Working through a nanobody against an archaeal NusA-like factor

The starting design is a nanobody of 113 residues, modelled against a NusA-like transcription termination signal-binding factor from Candidatus Pacearchaeota, or possibly one domain of it. Every structure and every effect on binding described here is computed rather than measured.

Target sequence: MKIGRMDIKSIQSINLFERITGIKASSCFEYGGSLVFIVKERDVSKSIGKAGMNIRRMENTFNKKIKVVSMPEDINDLERFLMSIIFPVKFKKIVLDEDNTRLTIMAGTQSKASLIGRDKIKLNLLKDILKEYFGLQKLRII

Starting nanobody: QVQLVESGGGLVQPGRSLRLSCAASGYNSRAIRMAWYRQAPGKQRELVASIFFNGSTDYADSVKGRFTISRDNGKNTVYLQMNSLKPEDTAVYYCNVPGKDYWGQGTQVTVSS

Structure prediction before any mutation:
């Protein structure tokens, strides 16, 4: 996580998210055409809203798909966090190396291509997200 | 219930060193990240340094090269070694798990001639 920095677009998106949901998200970023909001676990349900009402309002307002993802607090949240970010893409297994600095995603051929994306754009985005939330330095997809 | 107890603060002259400690209880030793913050009178609390479970660190620009954060996962303890202290480092220092609303009392660091 970069200390003390948040760009104007993220701040505007977080403010609008709060106006719709009553929840102040801790961060906001784009991944795979979706706008991802990070919230506390206890705030996920309210952010989604009754029958998904808040999600639909946000999708209309932002003209993008919206994902609400809970803040990871424990290393055991890694798999669930990753699954939430990359949905609907799936993987078979993940493995951390011995020094916990490299994540290997075992995905298979089609999923691998989807996770890497054009010009490695999605791969690099995922690297940045994993570095910010877990301090991971390297990402390999096989 | 999480409890965070900061210690090691004091009054020191510019150029001297202090080592702060944070003892954490009631939370999982597998916490992803721990951090030090500081708050000077009349200012907002600011992030000083953070350390991940794997040893990766980040520092505020104002303390890079002078402060070192370290972590002992076996003791649920995080440290802040503060070298070459300046009057501008005067503040109450807090440790925390980013994203949590739990704050201890903090430890006062005063750097003055």
């Amino acid at each position: 996580m970069k200390i003390g920095r948040m760009d104007i677009k993220s701040i505007q998106s977080i403010n609008l998210f709060e106006r719709i949901t009553g929840i102040k998200a801790s961060s906001c970023f784009e991944y795979g055409g979706s706008l991802v909001f990070i919230v506390k676990e206890r705030d996920v349900s309210k952010s989604i809203g009754k029958a998904g009402m808040n999600i639909r309002r946000m999708e209309n307002t932002f003209n993008k798909k919206i994902k609400v993802v809970s803040m990871p607090e424990d290393i055991n949240d890694l798999e669930r966090f990753l699954m939430s970010i990359i949905f609907p893409v799936k993987f078979k297994k993940i493995v951390l190396d011995e020094d916990n600095t490299r994540l290997t995603i075992m995905a298979g051929t089609q999923s691998k291509a989807s996770l890497i994306g054009r010009d490695k754009i999605k791969l690099n985005l995922l690297k940045d997200i994993l570095k910010e939330y877990f301090g991971l330095q390297k990402l390999r997809i096989i | 219930q999480v409890q965070l107890v900061e210690s090691g603060g004091g009054l020191v002259q510019p150029g001297r060193s202090l080592r702060l400690s944070c003892a954490a209880s009631g939370y999982n030793s597998r916490a992803i990240r721990m951090a030090w913050y500081r708050q000077a009178p009349g200012k907002q609390r600011e992030l000083v340094a953070s350390i991940f479970f794997n040893g990766s660190t980040d520092y505020a620009d104002s303390v890079k090269g002078r402060f070192t954060i370290s972590r002992d996962n076996g003791k649920n303890t995080v440290y802040l070694q503060m070298n070459s202290l300046k009057p501008e480092d005067t503040a109450v220092y807090y440790c925390n798990v980013p994203g949590k609303d739990y704050w201890g009392q903090g430890t006062q660091v005063t750097v003055s001639s």

Numbering runs sequentially along each chain, without an antibody scheme. In CDR1, the nanobody's R30 and I32 make backbone hydrogen bonds to the target's I75 and E73. CDR2 lies against the target's E132 to Q137 stretch, with N54 bonded to the backbone of target N100 and G135. In CDR3, K100 forms a salt bridge with target E73, and D101 pairs with target K40 and R42. Each candidate makes one substitution in the nanobody and is compared with the working design, the best so far.

We begin with F52N in CDR2, where the phenylalanine rests against target E132, Y133, F134 and G135. F52N probably impairs binding severely. The candidate has no reliable pose, so its contacts cannot be read, but a small amide is unlikely to cover this helix end as a flat ring does.

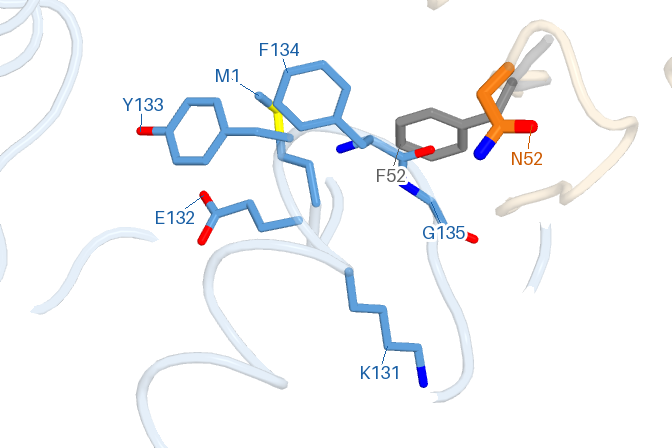
F52N beside target K131 to G135, with the old side chain in gray, the new one in orange and target residues in blue. Throughout, dashed lines are the polar contacts of just the one model drawn; the discussion ignores those that don't recur across predictions.

S56L, also in CDR2, replaces a serine that hydrogen bonds to target Q137 and the backbone of G135. Its predicted affinity is higher than the starting design's. Leucine gives up those bonds and packs against the same residues. Exposed hydrogen bonds compete with water, so covering this surface may be worth more. S56L joins the working design.

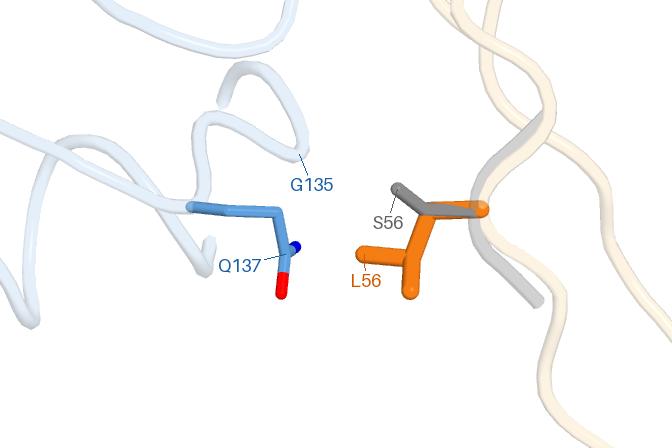
S56L with target G135 and Q137.

F52Y adds a hydroxyl to the ring that, in the working design, lies on target F134 and G135. With this substitution, the nanobody is expected to bind much less tightly. Tyrosine keeps that packing and gains a hydrogen bond to the backbone of target E132. The contacts do not explain the loss, though the hydroxyl may be costly to strip of water or awkward to fit.

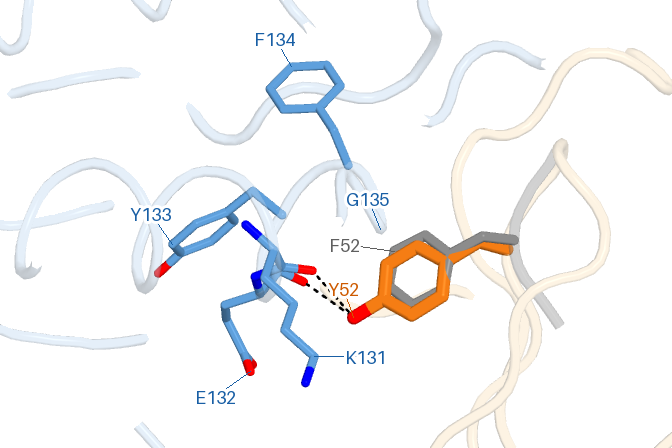
F52Y with target K131 to G135.

In CDR3, G99K puts a long, positive side chain on a glycine that only grazes target E73. It probably weakens binding. Lysine still hardly reaches the glutamate, and the nanobody's F53 loses contact with target L96. Perhaps the loop needs glycine's flexibility, and the added charge earns nothing in return.

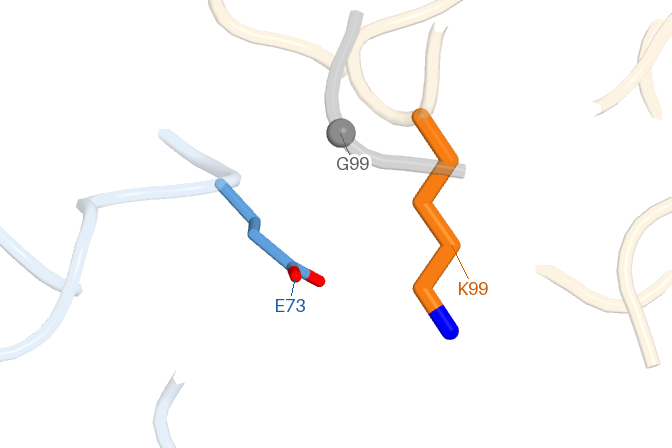
G99K with target E73.

F53S shrinks the neighboring CDR2 phenylalanine to F52, a ring that sits against target I75, L96 and N100. Computed affinity is far lower than the working design's, and no dependable pose emerges. Serine is presumably too short and polar to cover the greasy isoleucine and leucine.

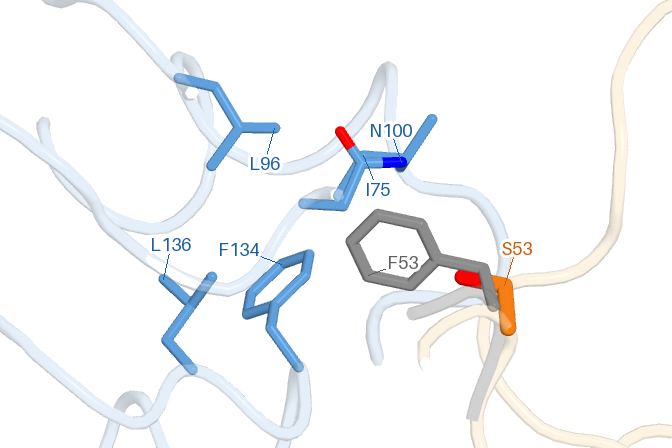
F53S with target I75, L96, N100, F134 and L136.

F52S makes the same exchange at the ring lying on target F134 and G135. This nanobody is predicted to bind far less tightly, with no settled placement on the target. As with asparagine, the likely cost is lost nonpolar surface.

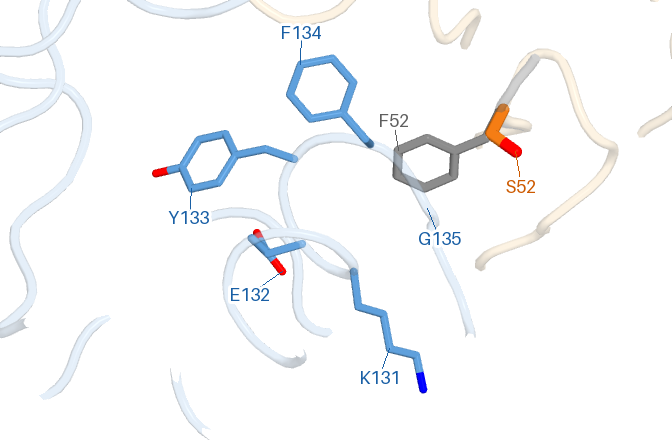
F52S with target K131 to G135.

A31N moves to CDR1, where the alanine just brushes target E73. The substitution probably impairs binding. Asparagine lightly touches target D74 and I75 instead, while the nanobody's I32 loses its backbone bond to E73 and its packing on P72 and F134. New contacts from the nanobody's F52 to target Y133 and from F53 to target L136 apparently do not compensate. The loop seems to have shifted out of register.

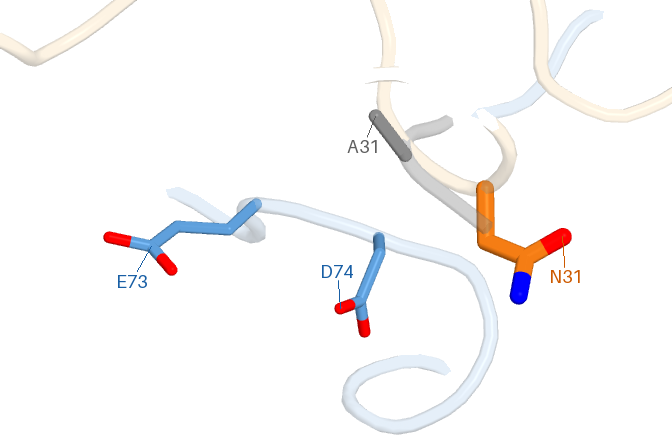
A31N with target E73 and D74.

F52P swaps the ring on target F134 and G135 for proline. Modelled affinity is much lower than the working design's, and the pose becomes uncertain. Proline is nonpolar, but it lacks phenylalanine's reach and constrains the backbone, which may distort CDR2.

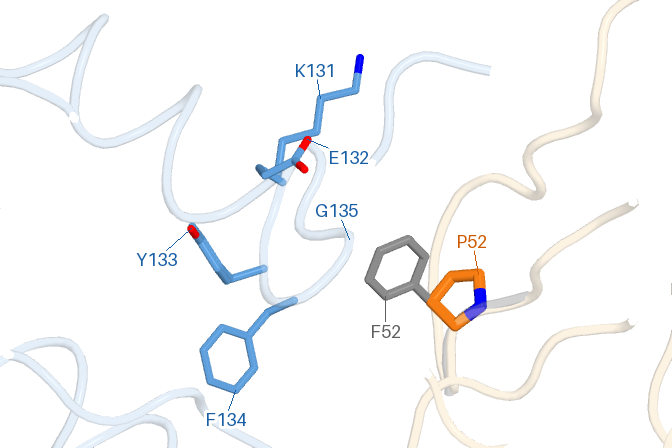
F52P with target K131 to G135.

F53H puts a smaller, polar ring in place of the one touching target I75, L96 and N100. After this change, the nanobody is expected to bind less tightly. Histidine keeps I75 and N100 and hydrogen bonds to the backbone of target F134, but loses L96. The penalty is milder than with serine, suggesting that a ring helps and a larger, nonpolar one helps most.

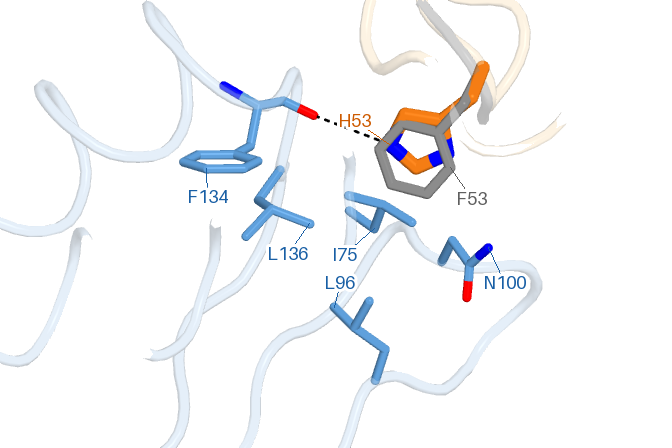
F53H with target I75, L96, N100, F134 and L136.

D58E lengthens a CDR2 aspartate that, in the working design, only skims target K2. It probably makes no real difference to binding. Glutamate finds no lasting partner, and although the nanobody's N28 and R30 gain hydrogen bonds to target D74 and N76, these bring no clear benefit. Position 58 looks peripheral, and the aspartate stays.

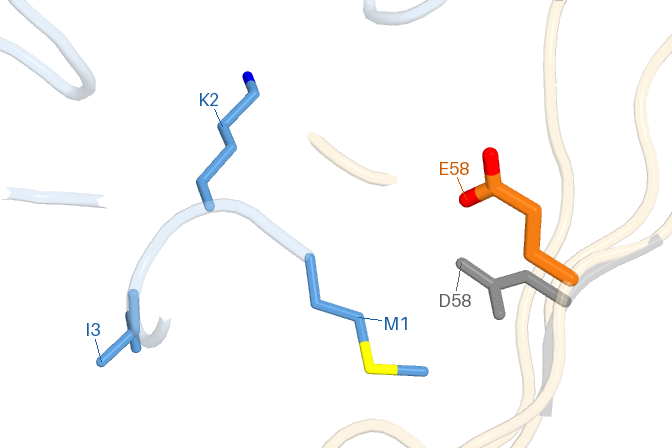
D58E with target M1, K2 and I3.

A31I gives a branched, nonpolar side chain to the CDR1 alanine that brushes target E73. Predicted affinity is higher than the working design's. Isoleucine makes only light contact with target E73 and D74, while the nanobody's D101 gains packing on target K40. That is little to explain the gain, but isoleucine may steady the loop where asparagine unsettled it. The working design now carries A31I/S56L.

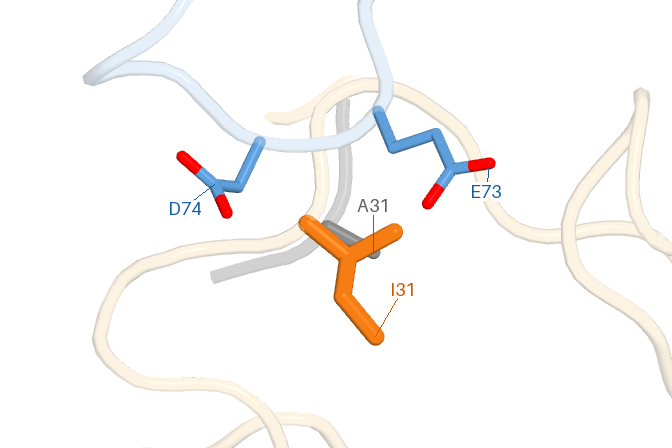
A31I with target E73 and D74.

F52Y is tested on this updated background, where the phenylalanine still lies on target F134 and G135. The nanobody is expected to bind less tightly, although the drop is smaller than before. Tyrosine again keeps the packing and bonds to the backbone of target E132. In CDR1, R30 gains a salt bridge to target D74 and I32 packs on target I75, while S29 loses its bond to D74. These shifts may soften the penalty, but the hydroxyl seems unwelcome in both backgrounds.

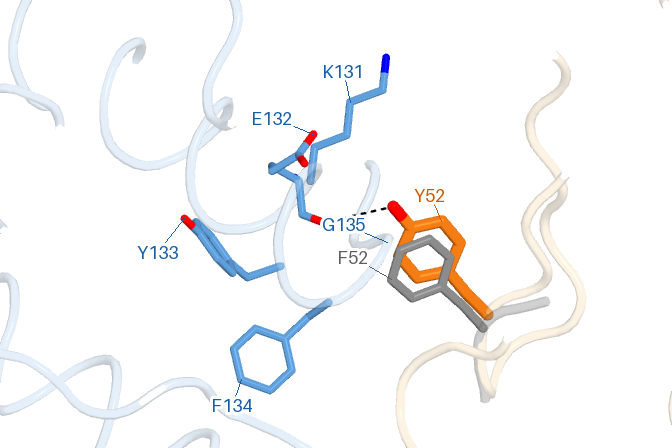
F52Y with target K131 to G135.

S50D introduces a negative charge at a CDR2 serine with no persistent target contact. It probably impairs binding. Aspartate has no persistent contact either, so the interface offers no explanation. An unpaired charge might disturb the nanobody's own surface beneath the loop.

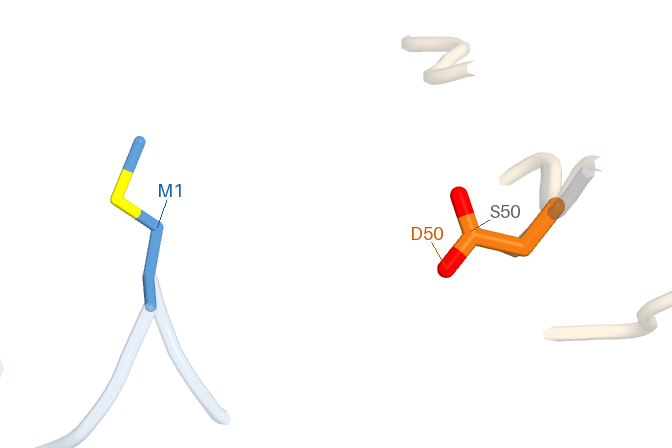
S50D with target M1.

K100I replaces the CDR3 lysine that both packs against target E73 and forms a salt bridge with it. Computed affinity is higher than the working design's. Isoleucine keeps the packing without the charge pair. An exposed salt bridge can be worth little once both partners have shed water, and a less flexible side chain may sit better against the glutamate's carbon atoms. K100I is added to the working design.

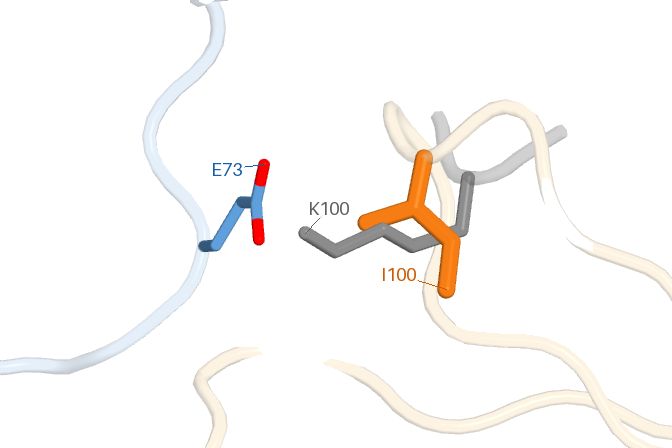
K100I with target E73.

I32P alters the CDR1 isoleucine that contacts target P72, E73, D74 and F134 and bonds backbone to backbone with E73. With proline here, the nanobody is predicted to bind far less tightly and has no trustworthy pose. Proline lacks a backbone NH and restricts the chain, so it may break the pairing as well as losing side-chain contact.

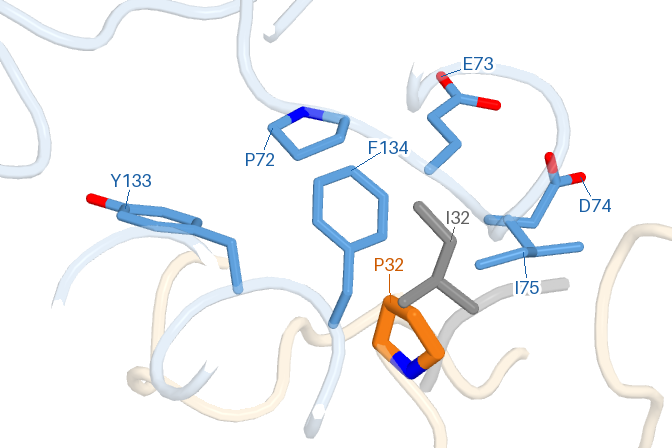
I32P with target P72 to I75, Y133 and F134.

I32F puts an aromatic ring at the same spot, among target P72, E73, D74 and F134. It probably impairs binding severely, and again no convincing pose is found. Phenylalanine could still make the backbone bond, so bulk is the likelier problem. Together with proline, it suggests a snug site where being nonpolar is not enough.

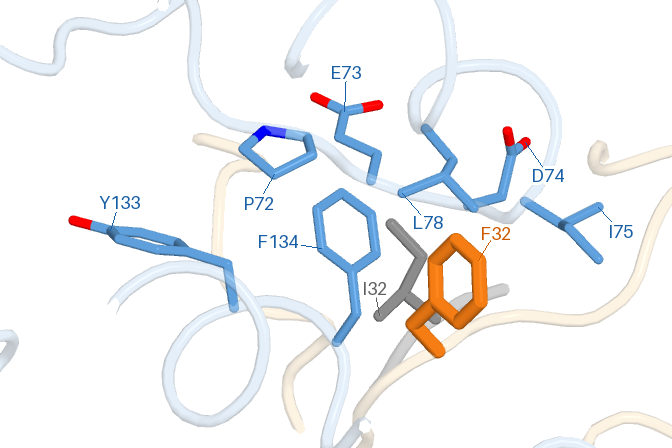
I32F with target P72 to I75, L78, Y133 and F134.

The best design overall is A31I/S56L/K100I. It is predicted to bind much more tightly than the starting nanobody, with moderate confidence in the modelled interface.

Final nanobody: QVQLVESGGGLVQPGRSLRLSCAASGYNSRIIRMAWYRQAPGKQRELVASIFFNGLTDYADSVKGRFTISRDNGKNTVYLQMNSLKPEDTAVYYCNVPGIDYWGQGTQVTVSS

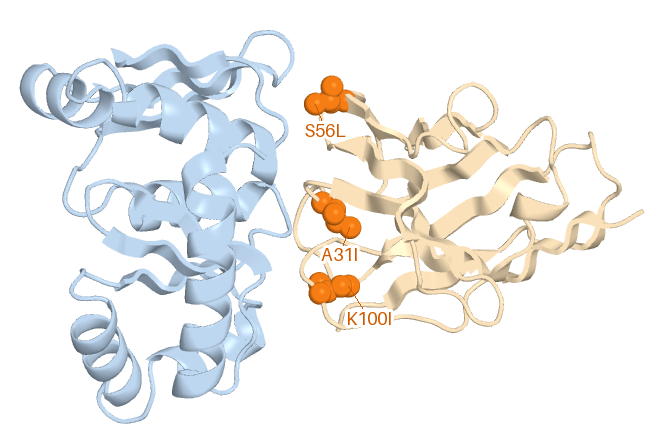
The final complex, with the target in pale blue, the nanobody in pale orange and the side chains that differ from the start as orange spheres.

The predictions favor a binder that holds the target's P72 to I75 segment and the nearby surface around F134 and G135. On the nanobody, I32, F52 and F53 appear to carry the interface. Position 32 favors isoleucine, with its backbone paired to target E73. Position 52 favors an unmodified phenyl ring on target F134 and G135, and position 53 favors another spanning target I75, L96 and N100. The final model also has hydrogen bonds from nanobody Y27 to target E73, R30 to I75, and N54 to N100 and G135, plus a salt bridge from D101 to K40, though none of those nanobody residues was varied.

Around this core, the predictions favor aliphatic side chains: leucine at nanobody position 56 over target G135, and isoleucine at 31 and 100, even beside the acidic E73. Position 58 accepts aspartate or glutamate. They disfavor small or polar replacements for either phenylalanine, proline at 32 or 52, a bulky ring at 32, asparagine at 31, aspartate at 50 and lysine at 99. On this surface, a well-fitted nonpolar contact is generally predicted to be worth more than an extra hydrogen bond or charge pair.